Designing a minibinder against a Rhodobacterales cytochrome c

A methionine at the very tip of the target chain, followed directly by an arginine, marks this site on a cytochrome c from Rhodobacterales. The site also offers a pair of aspartates, accessible backbone and a hydrophobic patch.

The target sequence, possibly one domain of the protein: MRELLRKEMLSIEQASKDIISALIAGDDARVASLAQQIHDSFILQQSMTPQDKQDLKAAVPKEFVTRDQAFHQLSTDLAQVGRDGDREAQNATFSQMIGACTACHTRYATDRFPMLAK

The starting binder, a helical protein of 76 residues: SPSPKEAVKRLLYRMVMRAKSAEEARAAIIELYMMLEMYYGDTEEMEKLNEALDELMNPGELEELQKAVREFEAEN

Predicted starting complex, target first:
């Protein structure tokens, strides 16, 4: 599982790097496509029933679930503002996505990201 | 309400049983494990889960994967 998790994180990281390139190039369609790719990697979040959500909240705290859902929404928002061609919104939304990554890692994953513990 | 371990087993069972392909089932299992490891960290209990899920992920076909998940739920 840990190796598969590492591969998934590297895939999301690579898509995020590619988003930076697309933002700089003004390639709105590529921003939308890459954001959609990130969104689509969250299969569980896309298909959760009310019972699934209830069980997830029993497995991890409500605050963790809320942060995860907020990131999922940001990836959806970035795809939409990319399709809209709204470049200021693309920049703002991507910045919020980066902030969500670091905020969650700072709170839950300092063993893997020890520099965030400073 | 169920314990966190029982909640994980229920969620794992439902998402694998409703999957339309082995690839979809594996993707869902990886996502669930990612959330659990991020929250719980590197504990003995998470290491046991890691090993159990590695064995679960071995079958190539959806039906074999679903059989493995039924056995996992019954035993753990």
């Amino acid at each position: 599982m840990r190796e598969l998790l590492r591969k998934e994180m590297l895939s999301i990281e690579q898509a995020s790097k590619d988003i930076i390139s697309a933002l700089i190039a003004g390639d709105d369609a590529r921003v939308a496509s890459l954001a959609q790719q990130i969104h689509d990697s969250f299969i569980l979040q896309q298909s959760m029933t009310p019972q699934d959500k209830q069980d997830l909240k029993a497995a991890v705290p409500k605050e963790f679930v809320t942060r995860d859902q907020a990131f999922h929404q940001l990836s959806t928002d970035l795809a939409q503002v990319g399709r809209d061609g709204d470049r200021e919104a693309q920049n703002a939304t991507f910045s919020q996505m980066i902030g969500a990554c670091t905020a969650c890692h700072t709170r839950y994953a300092t063993d893997r990201f020890p520099m965030l513990a400073k | 309400s169920p314990s966190p371990k029982e909640a994980v087993k229920r969620l794992l069972y439902r998402m694998v049983m409703r999957a339309k392909s082995a690839e979809e089932a594996r993707a869902a299992i990886i996502e669930l494990y990612m959330m659990l490891e991020m929250y719980y960290g590197d504990t003995e209990e998470m290491e046991k889960l890691n090993e159990a899920l590695d064995e679960l992920m071995n079958p190539g076909e959806l039906e074999e994967l679903q059989k493995a998940v039924r056995e996992f739920e019954a035993e753990n």

All structures and outcomes here are computed, so every verdict on binding is a prediction rather than a measurement.

At the start, binder helix 1 lies along target Q51 to A59, helix 2 runs across the site from target I43 to R2 and F64, and helix 3 meets target M1. Each trial applies several swaps to the baseline, the best design so far. Swaps always refer to binder residues.

Trial 1. Problem: How does L11→R + A27→D + Y39→D, which adds charges to helices 1 and 2, compare with the start? Solution: It ranks far worse and is dropped. Binder L11 originally rests on target D52 and L56, and binder Y39 on target V60, P61 and Y108. The variant cannot be placed reliably, so its contacts are unknown. Trading a ring for a short, charged group beside a hydrophobic patch is one likely cost.

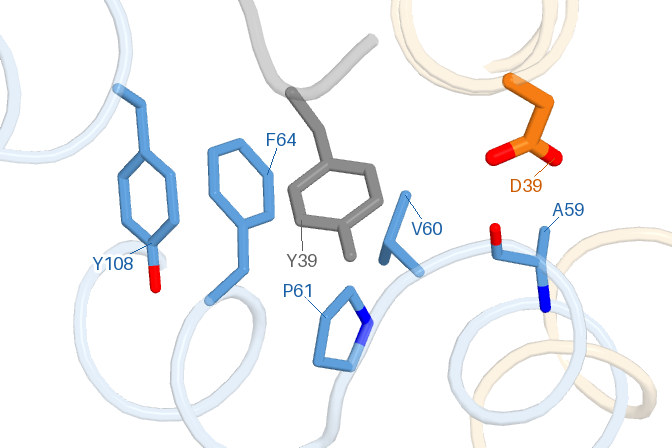
Y39→D, overlaid on the baseline pose, near target V60, P61, F64 and Y108, with the old side chain gray, the new one orange and target residues blue. In every panel, a dashed line is a polar contact in that particular model; only those that persist from model to model count as bonds in the text.

Trial 2. Problem: What follows from R10→E + L36→M + E37→W + L53→A, spread over three helices? Solution: The calculation strongly disfavors it, and the baseline stands. Binder E37 forms salt bridges with target R2 and R112, which tryptophan cannot do, and alanine offers less than binder L53 for packing against target M1. Either could matter, but no trustworthy complex emerges to settle the question.

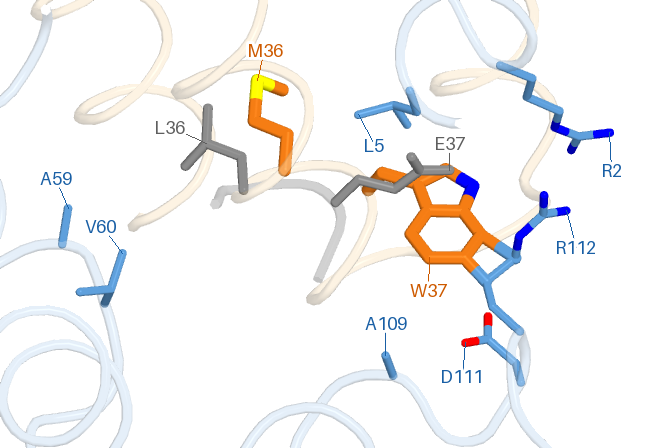
E37→W + L36→M, shown with target R2, L5, A59, V60 and R112.

Trial 3. Problem: How does I29→P + E31→F in helix 2 fare together with N50→R in helix 3? Solution: Predicted affinity decreases sharply, and the swaps are discarded. Binder E31 hydrogen-bonds to the backbone of target I43, L44 and Q45, whereas a phenylalanine side chain has no polar atoms to offer. Proline may also distort helix 2. Both are inferences, since the variant's position is uncertain.

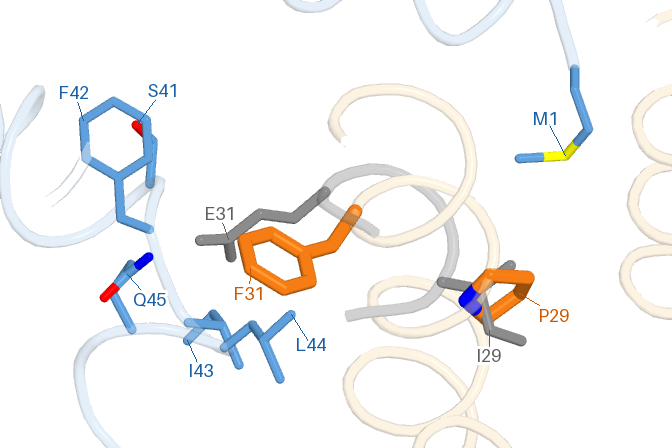
E31→F + I29→P, overlaid on the baseline pose, with target M1 and S41 through Q45.

Trial 4. Problem: What happens with M15→Y + M35→I + Y39→F + D54→E, across helices 1 to 3? Solution: The design ranks better and becomes the baseline. Binder M15 only grazes target L44, but Y15 lies against target I43, L44 and D52 and hydrogen-bonds to the backbone of L44 and Q46. Binder F39 keeps the tyrosine's partners and adds target F64, while binder I35 exchanges target L56 for V60. Binder E54 lets go of target M1. New backbone bonds and a wholly nonpolar ring in the hydrophobic patch plausibly help, though no swap is tested alone.

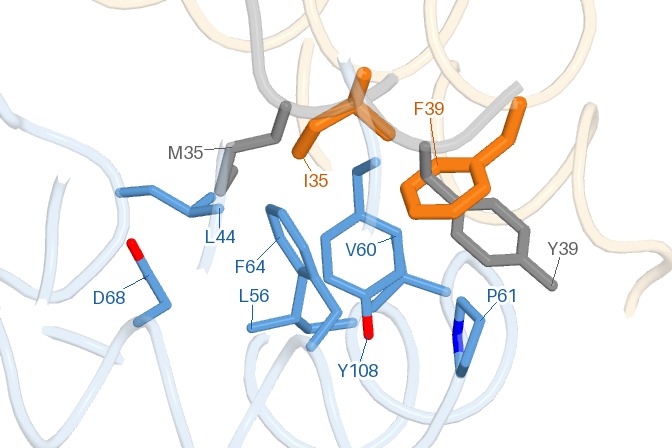
Y39→F + M35→I among target L56, V60, P61, F64 and Y108.

Trial 5. Problem: What does shortening three side chains with M34→G + E37→D + T43→A do? Solution: It gives a much poorer predicted binder, which is set aside. Binder M34 sits against target L5, which glycine hardly reaches. Binder D37 preserves the salt bridge to target R2, and loop position 43 has no lasting contact either way. Suspicion therefore falls on the glycine, which removes packing and may loosen helix 2.

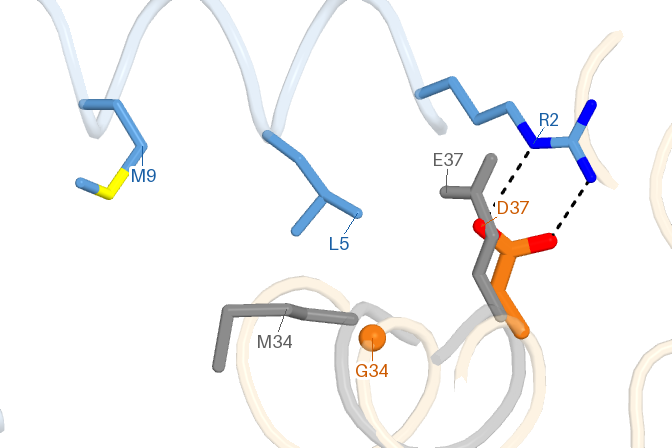
E37→D + M34→G beside target R2, L5 and M9.

Trial 6. Problem: Where does R14→H + R18→Y + Y33→F + M34→K, in helices 1 and 2, rank? Solution: It ranks far worse, leaving the baseline in place. Binder R14 pairs with target D52 and D55, and binder R18 with D52. The swaps give up those positive charges and put a lysine where methionine meets nonpolar target L5. Both changes look costly, although the calculation finds no convincing arrangement to inspect.

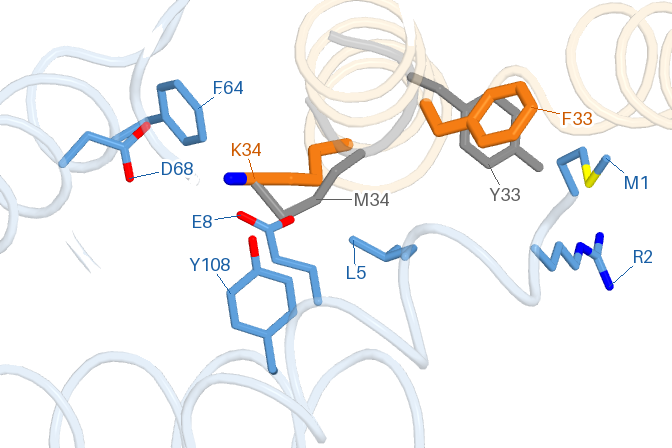
Y33→F + M34→K with target M1, R2, L5, E8 and F64.

Trial 7. Problem: How does the calculation treat E31→Q + Y33→F + N50→V, in helices 2 and 3? Solution: The variant is disfavored and is not kept. Binder Q31 still bonds to the backbone of target I43 and L44, adds S41, and avoids a like charge near target D68. However, binder F33 holds only target M1, where tyrosine also covers R2 and L5, and binder V50 loses asparagine's hydrogen bond to M1. The reduced reach at position 33 is a plausible cause, but it is not isolated.

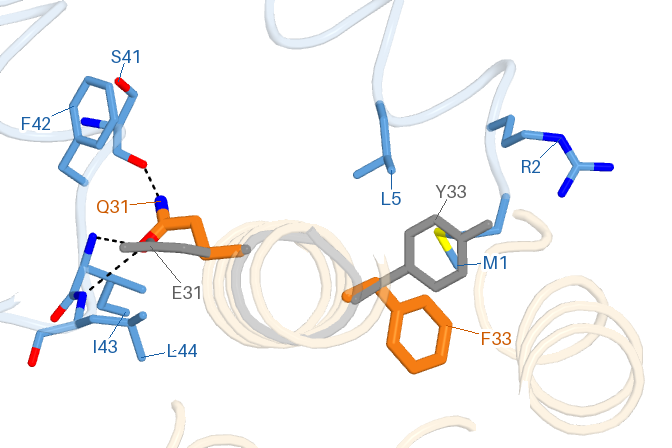
E31→Q + Y33→F with target M1, R2, L5 and S41 through L44.

Trial 8. Problem: What comes of A28→I + E31→L + M57→L, also in helices 2 and 3? Solution: Predicted affinity falls steeply, so the baseline is unchanged. Leucine cannot reproduce the hydrogen bonds from binder E31 to the backbone of target I43 and L44, which suggests, as in trial 3, that this position needs a polar tip. Replacing binder M57 may also disturb packing on target M1 and L4. The new contacts are too uncertain to read.

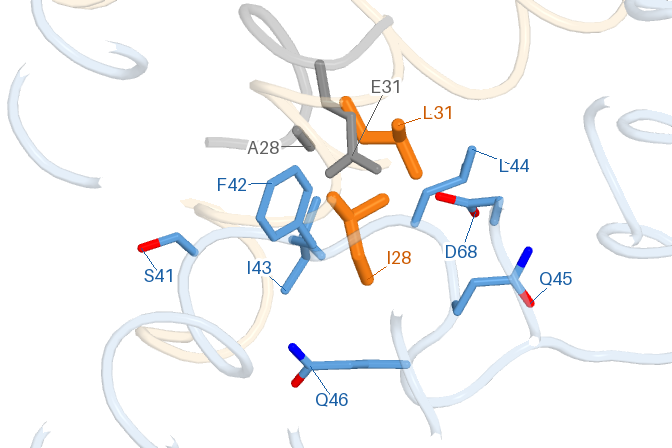
E31→L + A28→I, overlaid on the baseline pose, near target S41 through Q46 and D68.

Trial 9. Problem: What is the effect of Y15→F + Y33→R + N50→T, one swap in each of the first three helices? Solution: This is a far poorer predicted binder and goes no further. Without the hydroxyl, binder F15 still touches target I43 and D52 but loses the backbone bonds to L44 and Q46. Binder R33 retains only target M1, binder T50 loses its hold on M1, and the bridge from binder E37 to target R2 disappears. Both tyrosines probably matter, and an arginine may be unwelcome so near target R2.

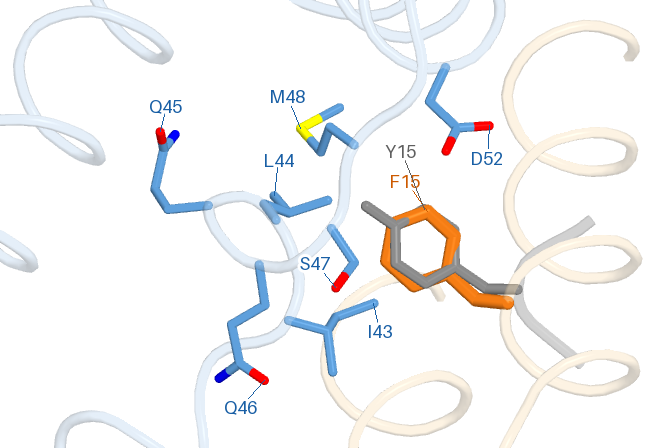
Y15→F beside target I43 through M48 and D52.

Trial 10. Problem: How does A7→P + R14→W + Y33→L + L53→I fare across the same helices? Solution: It is heavily disfavored by the calculation and is dropped. Binder A7 nestles against target D55, A58 and A59, where proline could bend helix 1. Tryptophan cannot replace the salt bridges of binder R14, and leucine removes the ring that covers target M1, R2 and L5. With no dependable model of the complex, these possible costs cannot be separated.

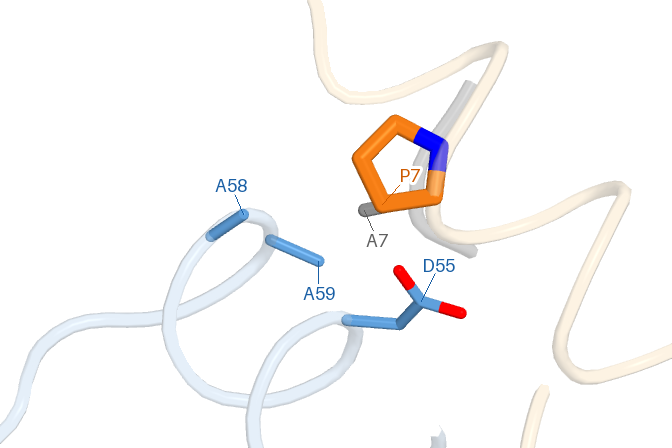
A7→P next to target D55, A58 and A59.

Trial 11. Problem: What results from P2→I + E24→Q + I30→L + A68→G, in the opening loop and helices 2 and 4? Solution: Predicted affinity increases, and all four swaps enter the baseline. Binder L30 keeps isoleucine's contacts with target L4, L5 and E8 and also reaches M1. The other three positions touch the target lightly at most. Leucine may fit this largely nonpolar surface better, and it generally suits helices, but contacts are also gained and lost elsewhere, so the credit is uncertain.

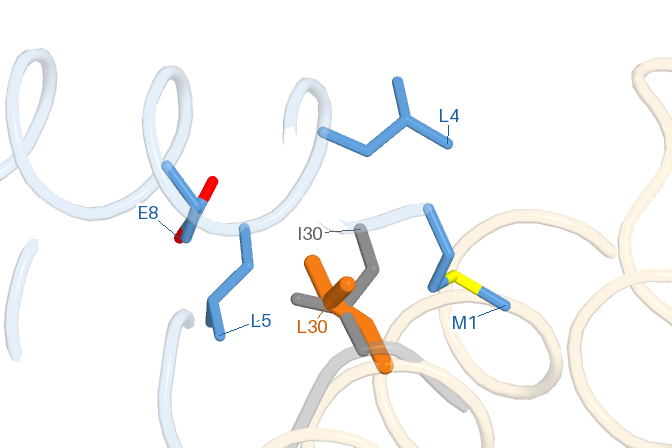
I30→L with target M1, L4, L5 and E8.

Trial 12. Problem: Where does V8→L + A27→G + N50→V, in helices 1 to 3, leave the design? Solution: It ranks better and is carried forward. The longer binder L8 settles onto target A59, which valine only brushes, while binder G27 largely withdraws from target I43. Binder position 50 has no persistent contact before or after. Extra hydrophobic packing at position 8 may explain the gain. N50→V also appears in trial 7, so it is evidently tolerable in at least this setting.

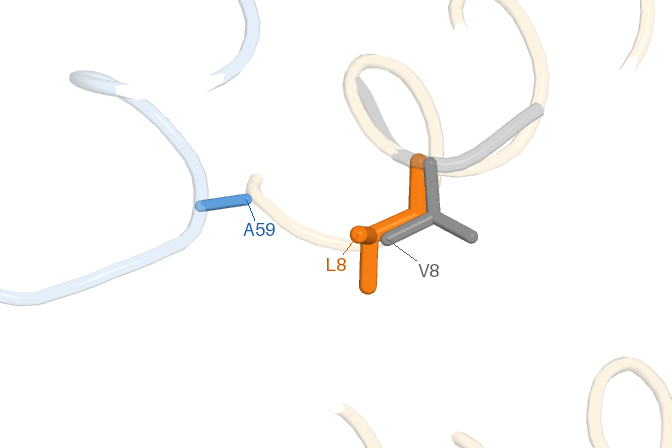
V8→L beside target A59.

Trial 13. Problem: How does E37→D in helix 2 perform with E44→P + L53→M in helix 3? Solution: The calculation favors it, making it the baseline. Binder E37 bridges only to target R2 at this stage, whereas D37 engages both R2 and R112, and binder D42 regains a bridge to R2. Binder P44 has no lasting target contact, and binder M53 merely skims target M1. Better charge pairing is the likeliest reading. It also strengthens the suspicion that M34→G, rather than E37→D, causes the drop in trial 5.

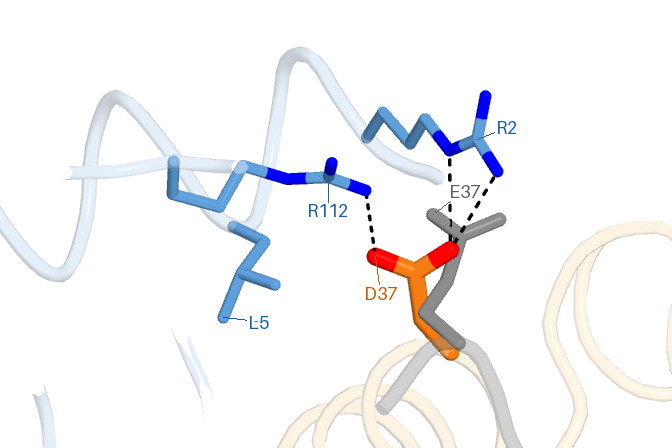
E37→D with target R2, L5 and R112.

Trial 14. Problem: What happens under Y15→M + I35→Y + F39→Y + M53→L, which restores three starting residues and adds a ring to helix 2? Solution: The variant ranks far worse and is discarded. Binder M15 still touches target L44 but loses the backbone bond to it and the contact with target D52. Binder Y39 has the same partners as phenylalanine, and binder Y35 even adds hydrogen bonds to target Q45 and D68. Elsewhere, binder R10 and L11 lose target D55. A weaker hold by helix 1 may outweigh those additions, a reminder that new contacts alone do not ensure a better prediction.

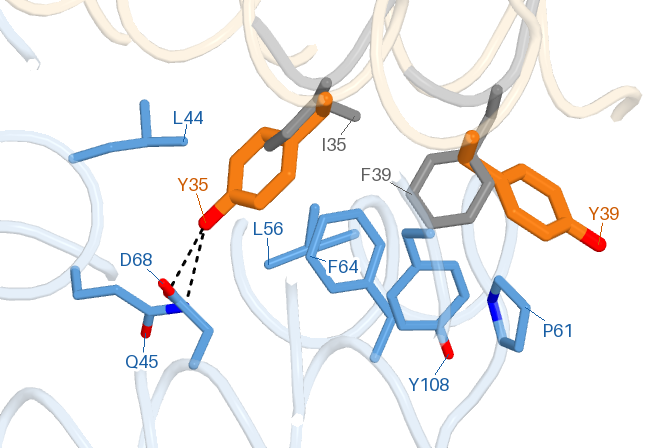
F39→Y + I35→Y among target Q45, L56, P61, F64, D68 and Y108.

Trial 15. Problem: What if the same reversions come with a different helix 2 swap, as Y15→M + F39→Y + Y40→F + M53→L? Solution: Predicted affinity decreases greatly, and the baseline holds. Binder Y15 and Y40 hydrogen-bond to the backbone of target L44 and A59, respectively, and neither replacement side chain has the hydroxyl for that job. No reliable placement is found. Together with trial 14, this casts doubt on the shared reversions without singling one out.

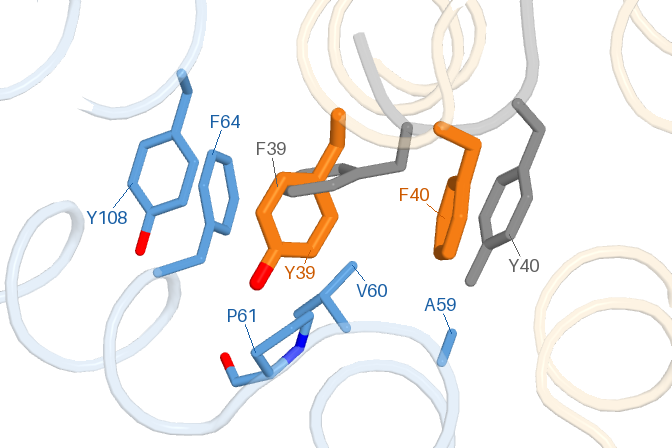
F39→Y + Y40→F near target A59, V60, P61, F64 and Y108.

Trial 16. Problem: How is R10→E + I29→T + L30→H, in helices 1 and 2, judged? Solution: It is a much poorer predicted binder and is not retained. Binder R10 forms a salt bridge with target D55, while E10 carries the same charge as that aspartate and scarcely meets it. Binder H30 keeps target L5 and E8 but loses L4, and binder T29 gives up a faint contact with target M1. Charge repulsion and a more polar face on helix 2 could both contribute.

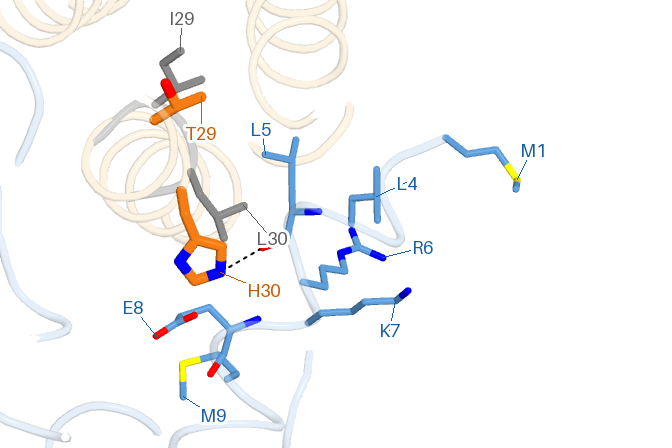
L30→H + I29→T with target M1, L4, L5 and E8.

Trial 17. Problem: What does L36→I + K67→E + V69→I, in helices 2 and 4, do? Solution: It ranks about the same, so the baseline is kept. None of these binder positions has a stable target contact before or after, which fits the neutral result. Packing shifts elsewhere, with binder I35 gaining target V60 and binder A7 and Y40 easing off target A58 and A59.

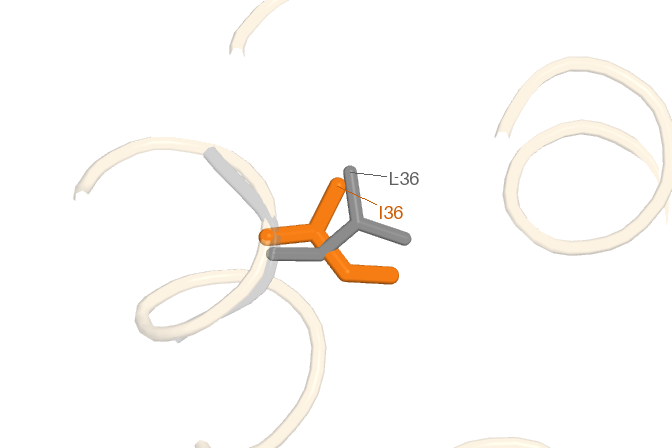
L36→I, with no target residue near enough to be drawn.

The best design is the one from trial 13, which accumulates the swaps of trials 4, 11, 12 and 13. It ranks far better than the start, and its interface is predicted with confidence.

Its sequence: SISPKEALKRLLYRYVMRAKSAEQARGAILELYMILDMFYGDTPEMEKLVEAMEELMNPGELEELQKGVREFEAEN

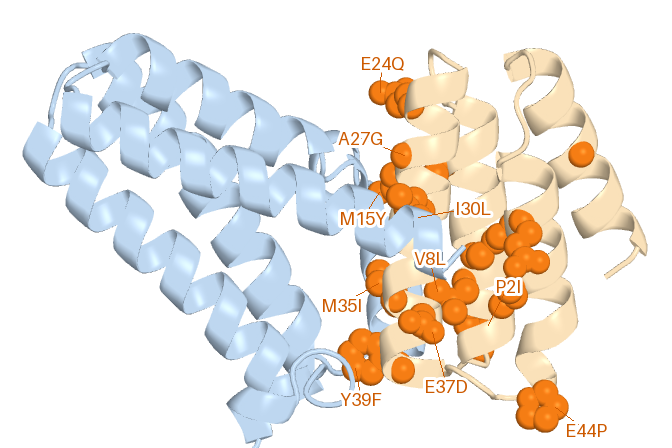
The final complex, with the target pale blue, the binder pale orange and side chains that differ from the start as orange spheres.

For this target, the predictions favor matching each charged region with its opposite. Binder arginines at 10, 14 and 18 face target D52 and D55, while binder aspartates at 37 and 42 face target R2, with binder D37 also reaching target R112. They also favor side chains that can hydrogen-bond to the target backbone: binder Y15 and E31 around target I43 and L44, and binder Y40 at target A59.

Nonpolar packing completes the favored interface. Binder L30, Y33 and M34 cover the target's N-terminal stretch around L5, binder L8 and L11 meet target A59 and L56, and binder I35, M38 and F39 gather around target F64. Because swaps come in groups, each individual preference is an inference. The predictions argue against reversing the paired charges, putting charged residues on the hydrophobic patches, removing the polar tips at binder positions 15, 31, 33 and 40, shrinking position 34 to glycine, or placing proline within helices 1 and 2.